# Mutations in a minibinder against a peptidyl-prolyl cis-trans isomerase

The starting design was a helical minibinder of 67 residues, with its second and third helices set against a peptidyl-prolyl cis-trans isomerase.

Target sequence: MSFLKRFMATASTASTKANVFFDVAINSNPAGRIVFKLYDNAVPKTSRNFRELATGQHGFGYAKSIFHRIIPGFMVQGGDFTNNNGTGGRSIYGPKFPDENFTTKHSRPGLLSMANAGPNTNGSQFFITTDVTPWLDGKHVVFGEVIEGMDVLKTIEEQGSAGGQPKTKVSITSSGTV

Starting binder sequence: MSLKEEGKKILEELVPDPEVRQAYIPMLPFSEGNLELAEQLIRILKYFPESKRDKVDELIKVIEKYQ

Here is the predicted structure of the unmutated complex.
């Protein structure tokens, strides 16, 4: 088992960039896994930040944090692992880092994009679109997409409200690479 | 007056929290003359509780006026 596991991991690393997973709970009940492909070629710095916050390799990151703002028909937002309310978070590079580029548009549901407080204020907060959001183009850096768990994303979305406050706690119980 | 200006006035009453309001305000000009985006915004607005229905309906009428 150990040798075969190591061999398979080594082969995978040699051929592809690692995807990111979140295991999600709703009201403390497991809701399933979301898997993201990150756009490492288009936005390497933004993708690295998200991946390494997902693994927690710097001693902080997304595991045990929440989706604090969910607006049905629009997006689900999380990644504030310091304050859990939208005022906090940080990047692996320091408190904030620049907008890398705006090449990818908010053109469909399931896109992964950076939340911010204006130009060049990326930290750790992110959102996942649940519909097209073209008014965000040129203002938020899109850096990945959901490739598994759109049903889980839908279940998360259903916990939201027009005011953005979730009806129940939605948490990332585990995160990392796959 | 524009959809953005009329809609923003209603949003100020509907969504008193300025952080949440900022999520809605940019949607207004993008919905003008774009039926698919206008319908999306209307779907989002229907998630407001029944206690807000009169204000939601007022905003929907404004969105429809500019189609």
């Amino acid at each position: 088992m150990s040798f075969l596991k190591r061999f398979m991991a080594t082969a995978s690393t040699a051929s592809t960039k690692a995807n990111v997973f979140f295991d999600v709970a709703i009201n403390s009940n497991p809701a399933g896994r979301i898997v993201f492909k990150l756009y490492d070629n288009a936005v390497p710095k933004t993708s690295r930040n998200f991946r390494e916050l997902a693994t927690g390799q710097h001693g902080f990151g997304y595991a045990k944090s929440i989706f604090h703002r969910i607006i049905p028909g629009f997006m689900v937002q999380g990644g504030d692992f310091t304050n859990n309310n939208g005022t906090g978070g940080r990047s692996i590079y320091g408190p904030k880092f620049p907008d890398e580029n705006f090449t990818t548009k908010h053109s469909r549901p399931g896109l992964l994009s950076m939340a911010n407080a204006g130009p060049n204020t990326n930290g750790s907060q992110f959102f996942i679109t649940t519909d097209v959001t073209p008014w965000l183009d040129g203002k938020h850096v899109v850096f990945g997409e959901v490739i598994e768990g759109m049903d889980v994303l839908k279940t998360i979305e259903e916990q939201g409200s027009a005011g953005g406050q979730p009806k129940t706690k939605v948490s990332i119980t585990s995160s990392g690479t796959v | 007056m524009s959809l953005k200006e009329e809609g923003k006035k209603i949003l100020e009453e509907l969504v008193p929290d300025p952080e949440v309001r900022q999520a809605y305000i940019p949607m207004l000009p993008f919905s003008e003359g774009n039926l698919e985006l206008a319908e999306q915004l209307i779907r989002i607005l229907k998630y407001f509780p029944e206690s807000k229905r009169d204000k939601v309906d007022e905003l929907i009428k404004v969105i429809e006026k500019y189609q």

Binder P26, M27, F30 and L37 gathered around target P134 and W135. Binder Y24 hydrogen-bonded to the backbone of target A162, and binder Q40 to that of target G73 and V132. All structures and binding effects described here were computed rather than measured.

## F30Y and Y47E

Binder F30 rested on target P134 and W135, and binder Y47 on target P72 and A162. With both mutated, predicted affinity fell sharply. The candidate could not be placed reliably, leaving the cause unresolved.

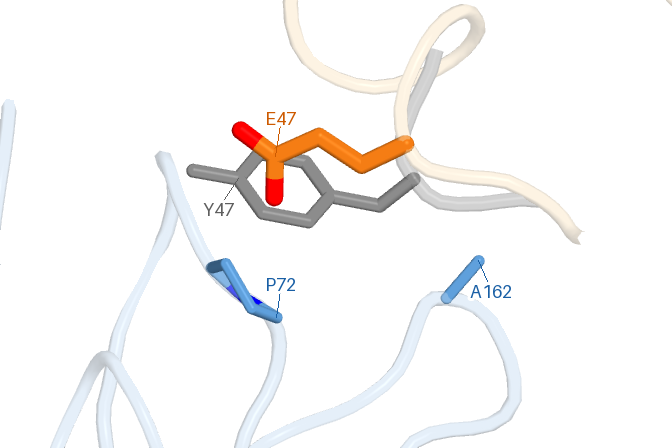
Y47E laid onto the earlier pose near target P72 and A162, with the old side chain gray, the new one orange and target residues blue. In every panel, a dashed line is a polar contact in that particular model; the description keeps to bonds found in a majority of the models.

## Q40K and Y47K

Lysines replaced Y47 and Q40, which supplemented its backbone bonds by touching target D131 and W135. Predicted binding was much weaker. No dependable pose emerged, although lysine may be a poor substitute for the hydrogen-bonding amide of Q40.

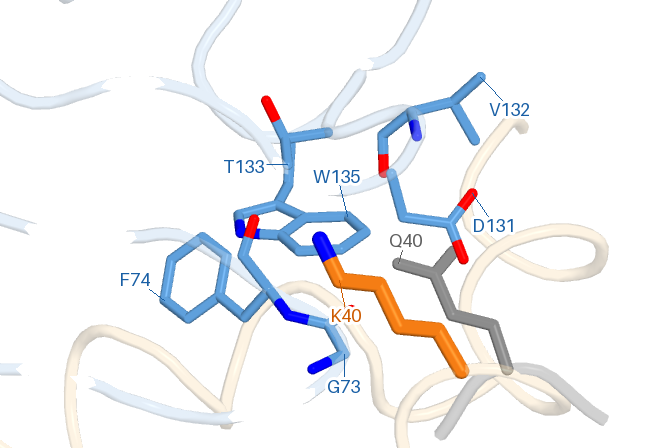
Q40K laid onto the earlier pose, with target G73, D131, V132 and W135.

## V20T and A23M

Binder V20 touched target G163, while A23 only grazed target R69, I71, F74 and W135. Predicted affinity rose markedly, and this candidate became the baseline. T20 hydrogen-bonded to target R69, M23 reached target F74 and M75, and binder D17 gained a salt bridge to R69. The added hydroxyl and longer nonpolar side chain may both have helped, but they were not tested separately.

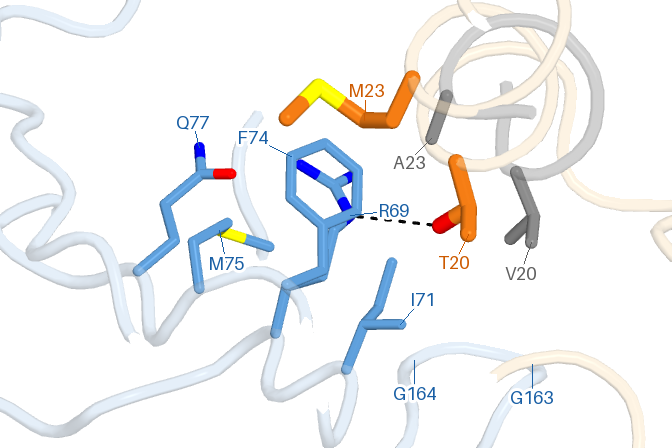
V20T and A23M with target R69, F74, M75 and G163.

## M27V and Y47W

Binder M27 spanned target F74 and W135, and Y47 met target P72 and A162. The candidate was expected to be a far weaker binder. W47 kept both partners, but V27 touched only W135, and binder P26 lost its contact there. Shortening residue 27 may have loosened the packing, though the bulkier W47 could also have been responsible.

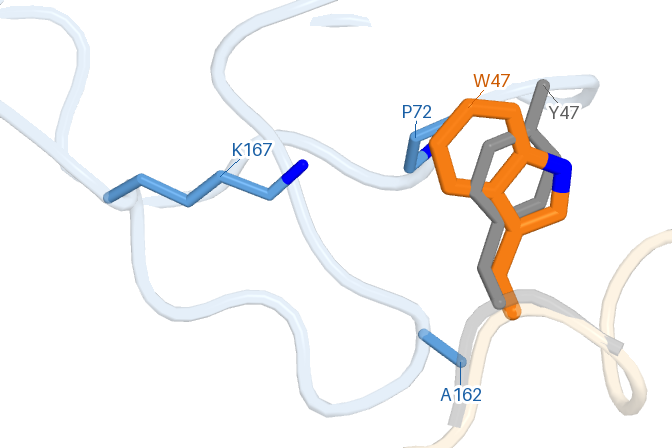
Y47W with target P72 and A162.

## Y47K

Lysine alone replaced the ring lying against target P72 and A162. The modelled interaction got much weaker. With no trustworthy pose, the contacts could not explain why.

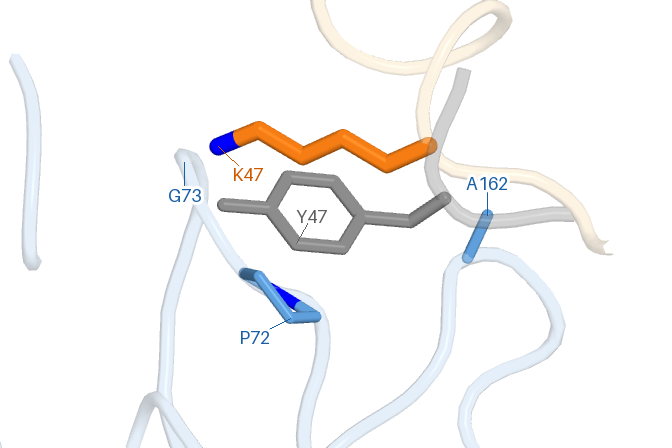
Y47K with target P72, G73 and A162.

## P26D

Binder P26, in the second helix, leaned on target W135. Predicted affinity increased with aspartate, and the mutation was kept. D26 scarcely reached W135, and neighbouring contacts shifted: binder M23 gained target R69, while binder M27 lost target F74. These changes offered no clear explanation, but removing a proline may have let the helix settle better.

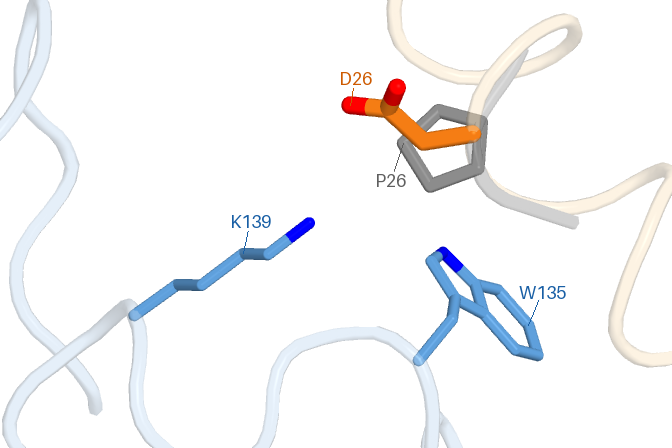
P26D with target W135 and K139.

## E19D and F48E

Binder E19 formed a salt bridge with target R69, and F48 covered target A162 and G163. Predicted binding was far weaker after these mutations. The pose was uncertain; a shorter reach to R69 and a charge in place of the ring were both plausible costs.

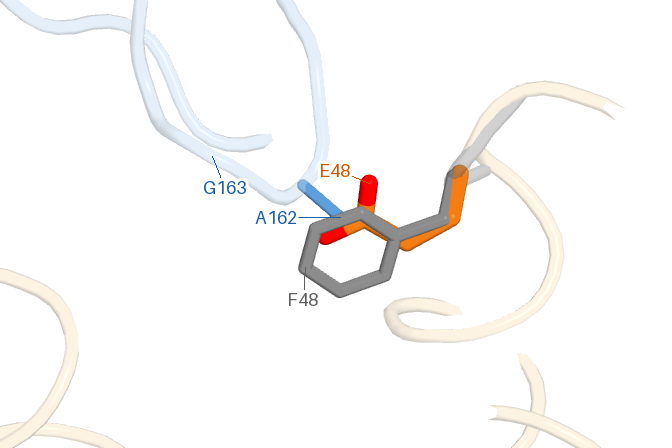
F48E with target A162 and G163.

## L37I and Y47K

Binder L37 touched target P134, and Y47 still lay on target P72 and A162. This candidate was expected to be a stronger binder and became the baseline. I37 contacted both P134 and W135, K47 retained only P72, and binder Q40 added contact with W135. Better packing around W135 may have offset the lysine, which had fared badly alone. However, P26D was now present too, and L37I was never isolated.

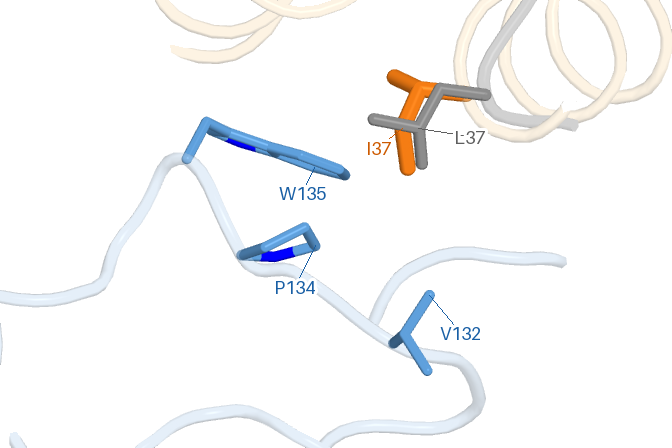
L37I with target V132, P134 and W135.

## E19W

Tryptophan replaced the glutamate paired with target R69. Predicted affinity decreased steeply. W19 lay against R69 without a salt bridge, and binder M23 lost its contact with that arginine, suggesting that bulk could not replace the complementary charge.

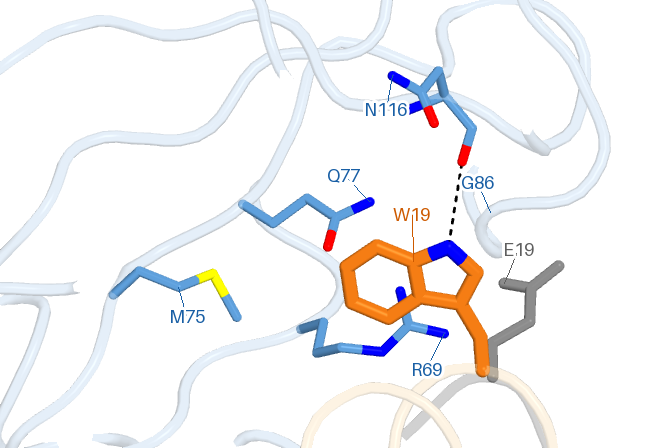
E19W with target R69, M75 and Q77.

## T20Q and M27N

Binder T20 hydrogen-bonded to target R69 and touched G163, while M27 rested on target W135. With amides at both positions, the modelled interaction got far weaker. No reliable placement was found. Glutamine may have been too long, or asparagine too polar beside the tryptophan.

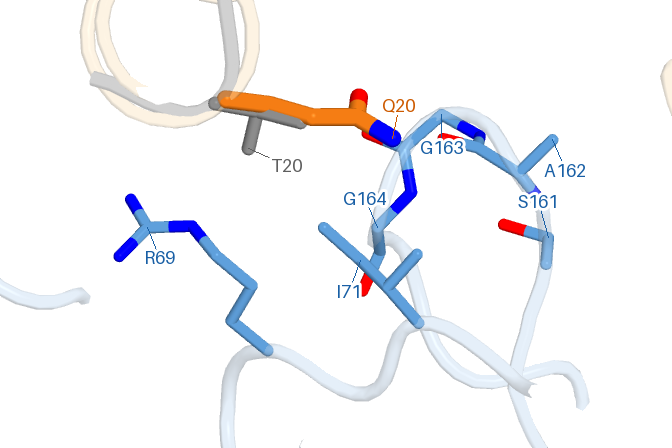
T20Q laid onto the earlier pose, with target R69, I71 and G163.

## V15Y and F30Y

Binder V15 only brushed target G163, whereas F30 sat on target P134 and W135. Predicted affinity fell heavily. Y30 kept its partners, Y15 hydrogen-bonded to the backbone of target A162, and binder E19 gained hydrogen bonds to target Q77 and N116. Yet binder M23 lost target R69 and M75, and T20 traded packing against G163 for R69. The new bonds perhaps came at the expense of a better fit.

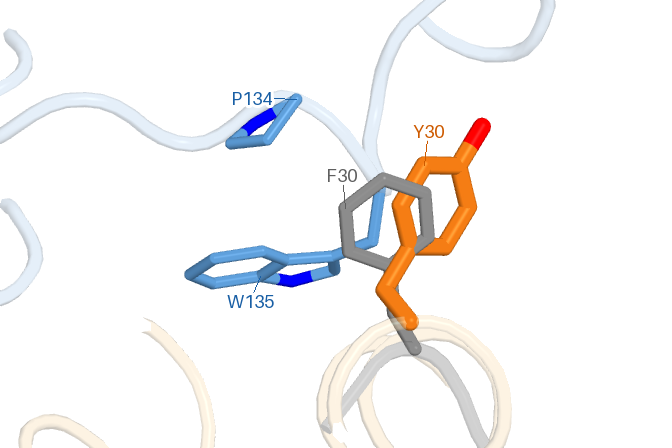
F30Y with target P134 and W135.

## E50K and Y66H

Binder E50 and Y66, both in the fourth helix, made no lasting contact with the target. Predicted binding was essentially unchanged, and the baseline was retained. Neither replacement engaged the target, which probably explained the indifference.

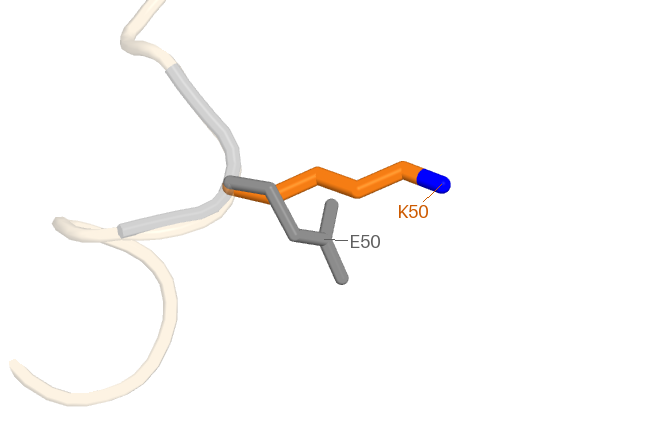
E50K, with no target residue close enough to be drawn.

## Q40L

Leucine replaced the glutamine bonded to the backbone of target G73 and V132. Predicted affinity decreased. L40 still touched target D131 and W135 but could form neither hydrogen bond, implying that the amide contributed more than shape.

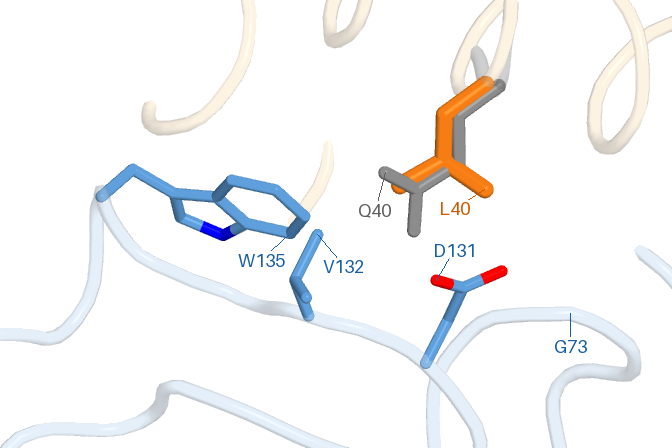
Q40L with target G73, D131, V132 and W135.

## E19Y and T20H

Binder E19 and T20 engaged target R69 through a salt bridge and a hydrogen bond, respectively. The candidate was expected to be a much weaker binder. Its pose was unresolved, but the two rings removed a negative charge and may have crowded the arginine.

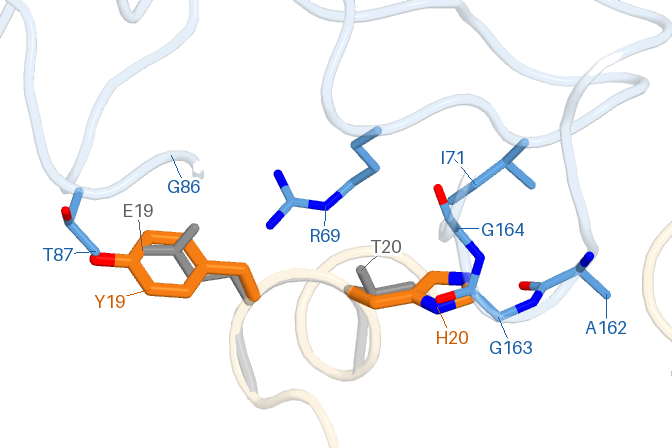
E19Y and T20H laid onto the earlier pose, with target R69, I71 and G163.

## V15L and Q40R

Binder V15 lay at the fringe of target G163, and Q40 bridged target G73 and V132. Predicted binding was weaker. L15 made firmer contact with G163, while R40 formed a salt bridge with target D131 and kept the V132 bond. The G73 bond disappeared, a loss that may have outweighed these gains, although V15L could have contributed.

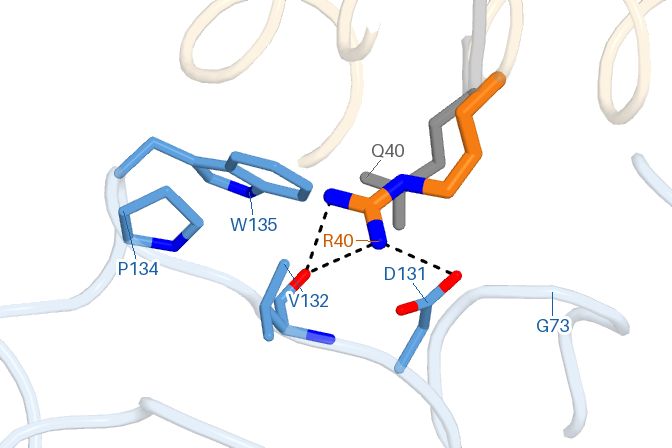
Q40R with target G73, D131, V132 and W135.

## I37R and F48L

Binder I37 contacted target P134 and W135, and F48 covered target A162 and G163. Predicted affinity fell substantially. R37 retained only P134 and L48 only A162, while binder Q40 lost its bond to target G73 and its contact with D131. Thinner nonpolar packing probably unsettled the interface.

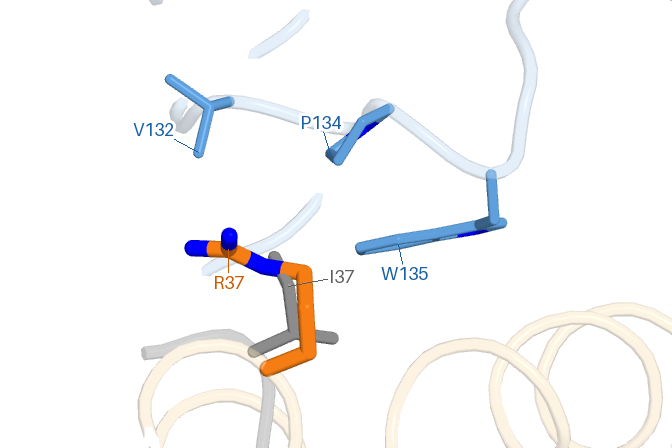
I37R with target V132, P134 and W135.

## The final design and the target's preferences

The best design carried V20T, A23M, P26D, L37I and Y47K. Its predicted binding was far stronger than that of the starting design, and its interface was modelled with confidence.

Final binder sequence: MSLKEEGKKILEELVPDPETRQMYIDMLPFSEGNLEIAEQLIRILKKFPESKRDKVDELIKVIEKYQ

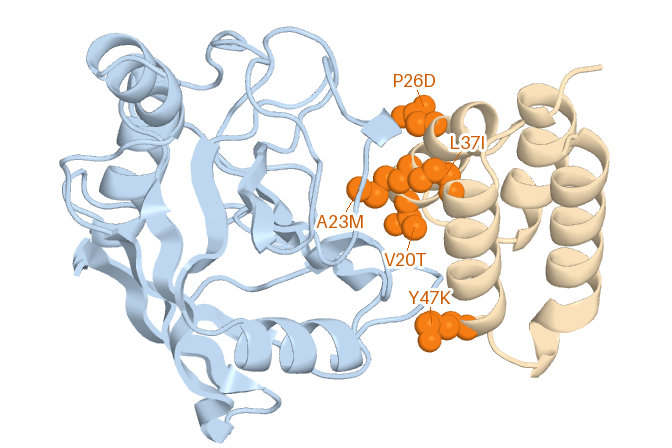
The final complex, with the target pale blue, the binder pale orange and the side chains that differ from the start as orange spheres.

The predictions favored acidic and small polar side chains around target R69, supplied by binder D17, E19 and T20, with M23 extending to target F74 and M75. They favored nonpolar cover for target P134 and W135 from binder M27, F30 and I37, and aromatic Y24 and F48 beside target A162. Glutamine suited binder position 40, where it bonded to the backbone of both target G73 and V132. Aspartate was preferred to proline at binder position 26, whereas lysine at 47 was accepted only alongside P26D and L37I.

The predictions argued against tryptophan at binder position 19 and leucine at 40. More tentatively, because these mutations came in pairs, they disfavored larger side chains at 15 and 20, shorter ones at 27, tyrosine at 30, positive charge at 37 or 40, and loss of the ring at 48.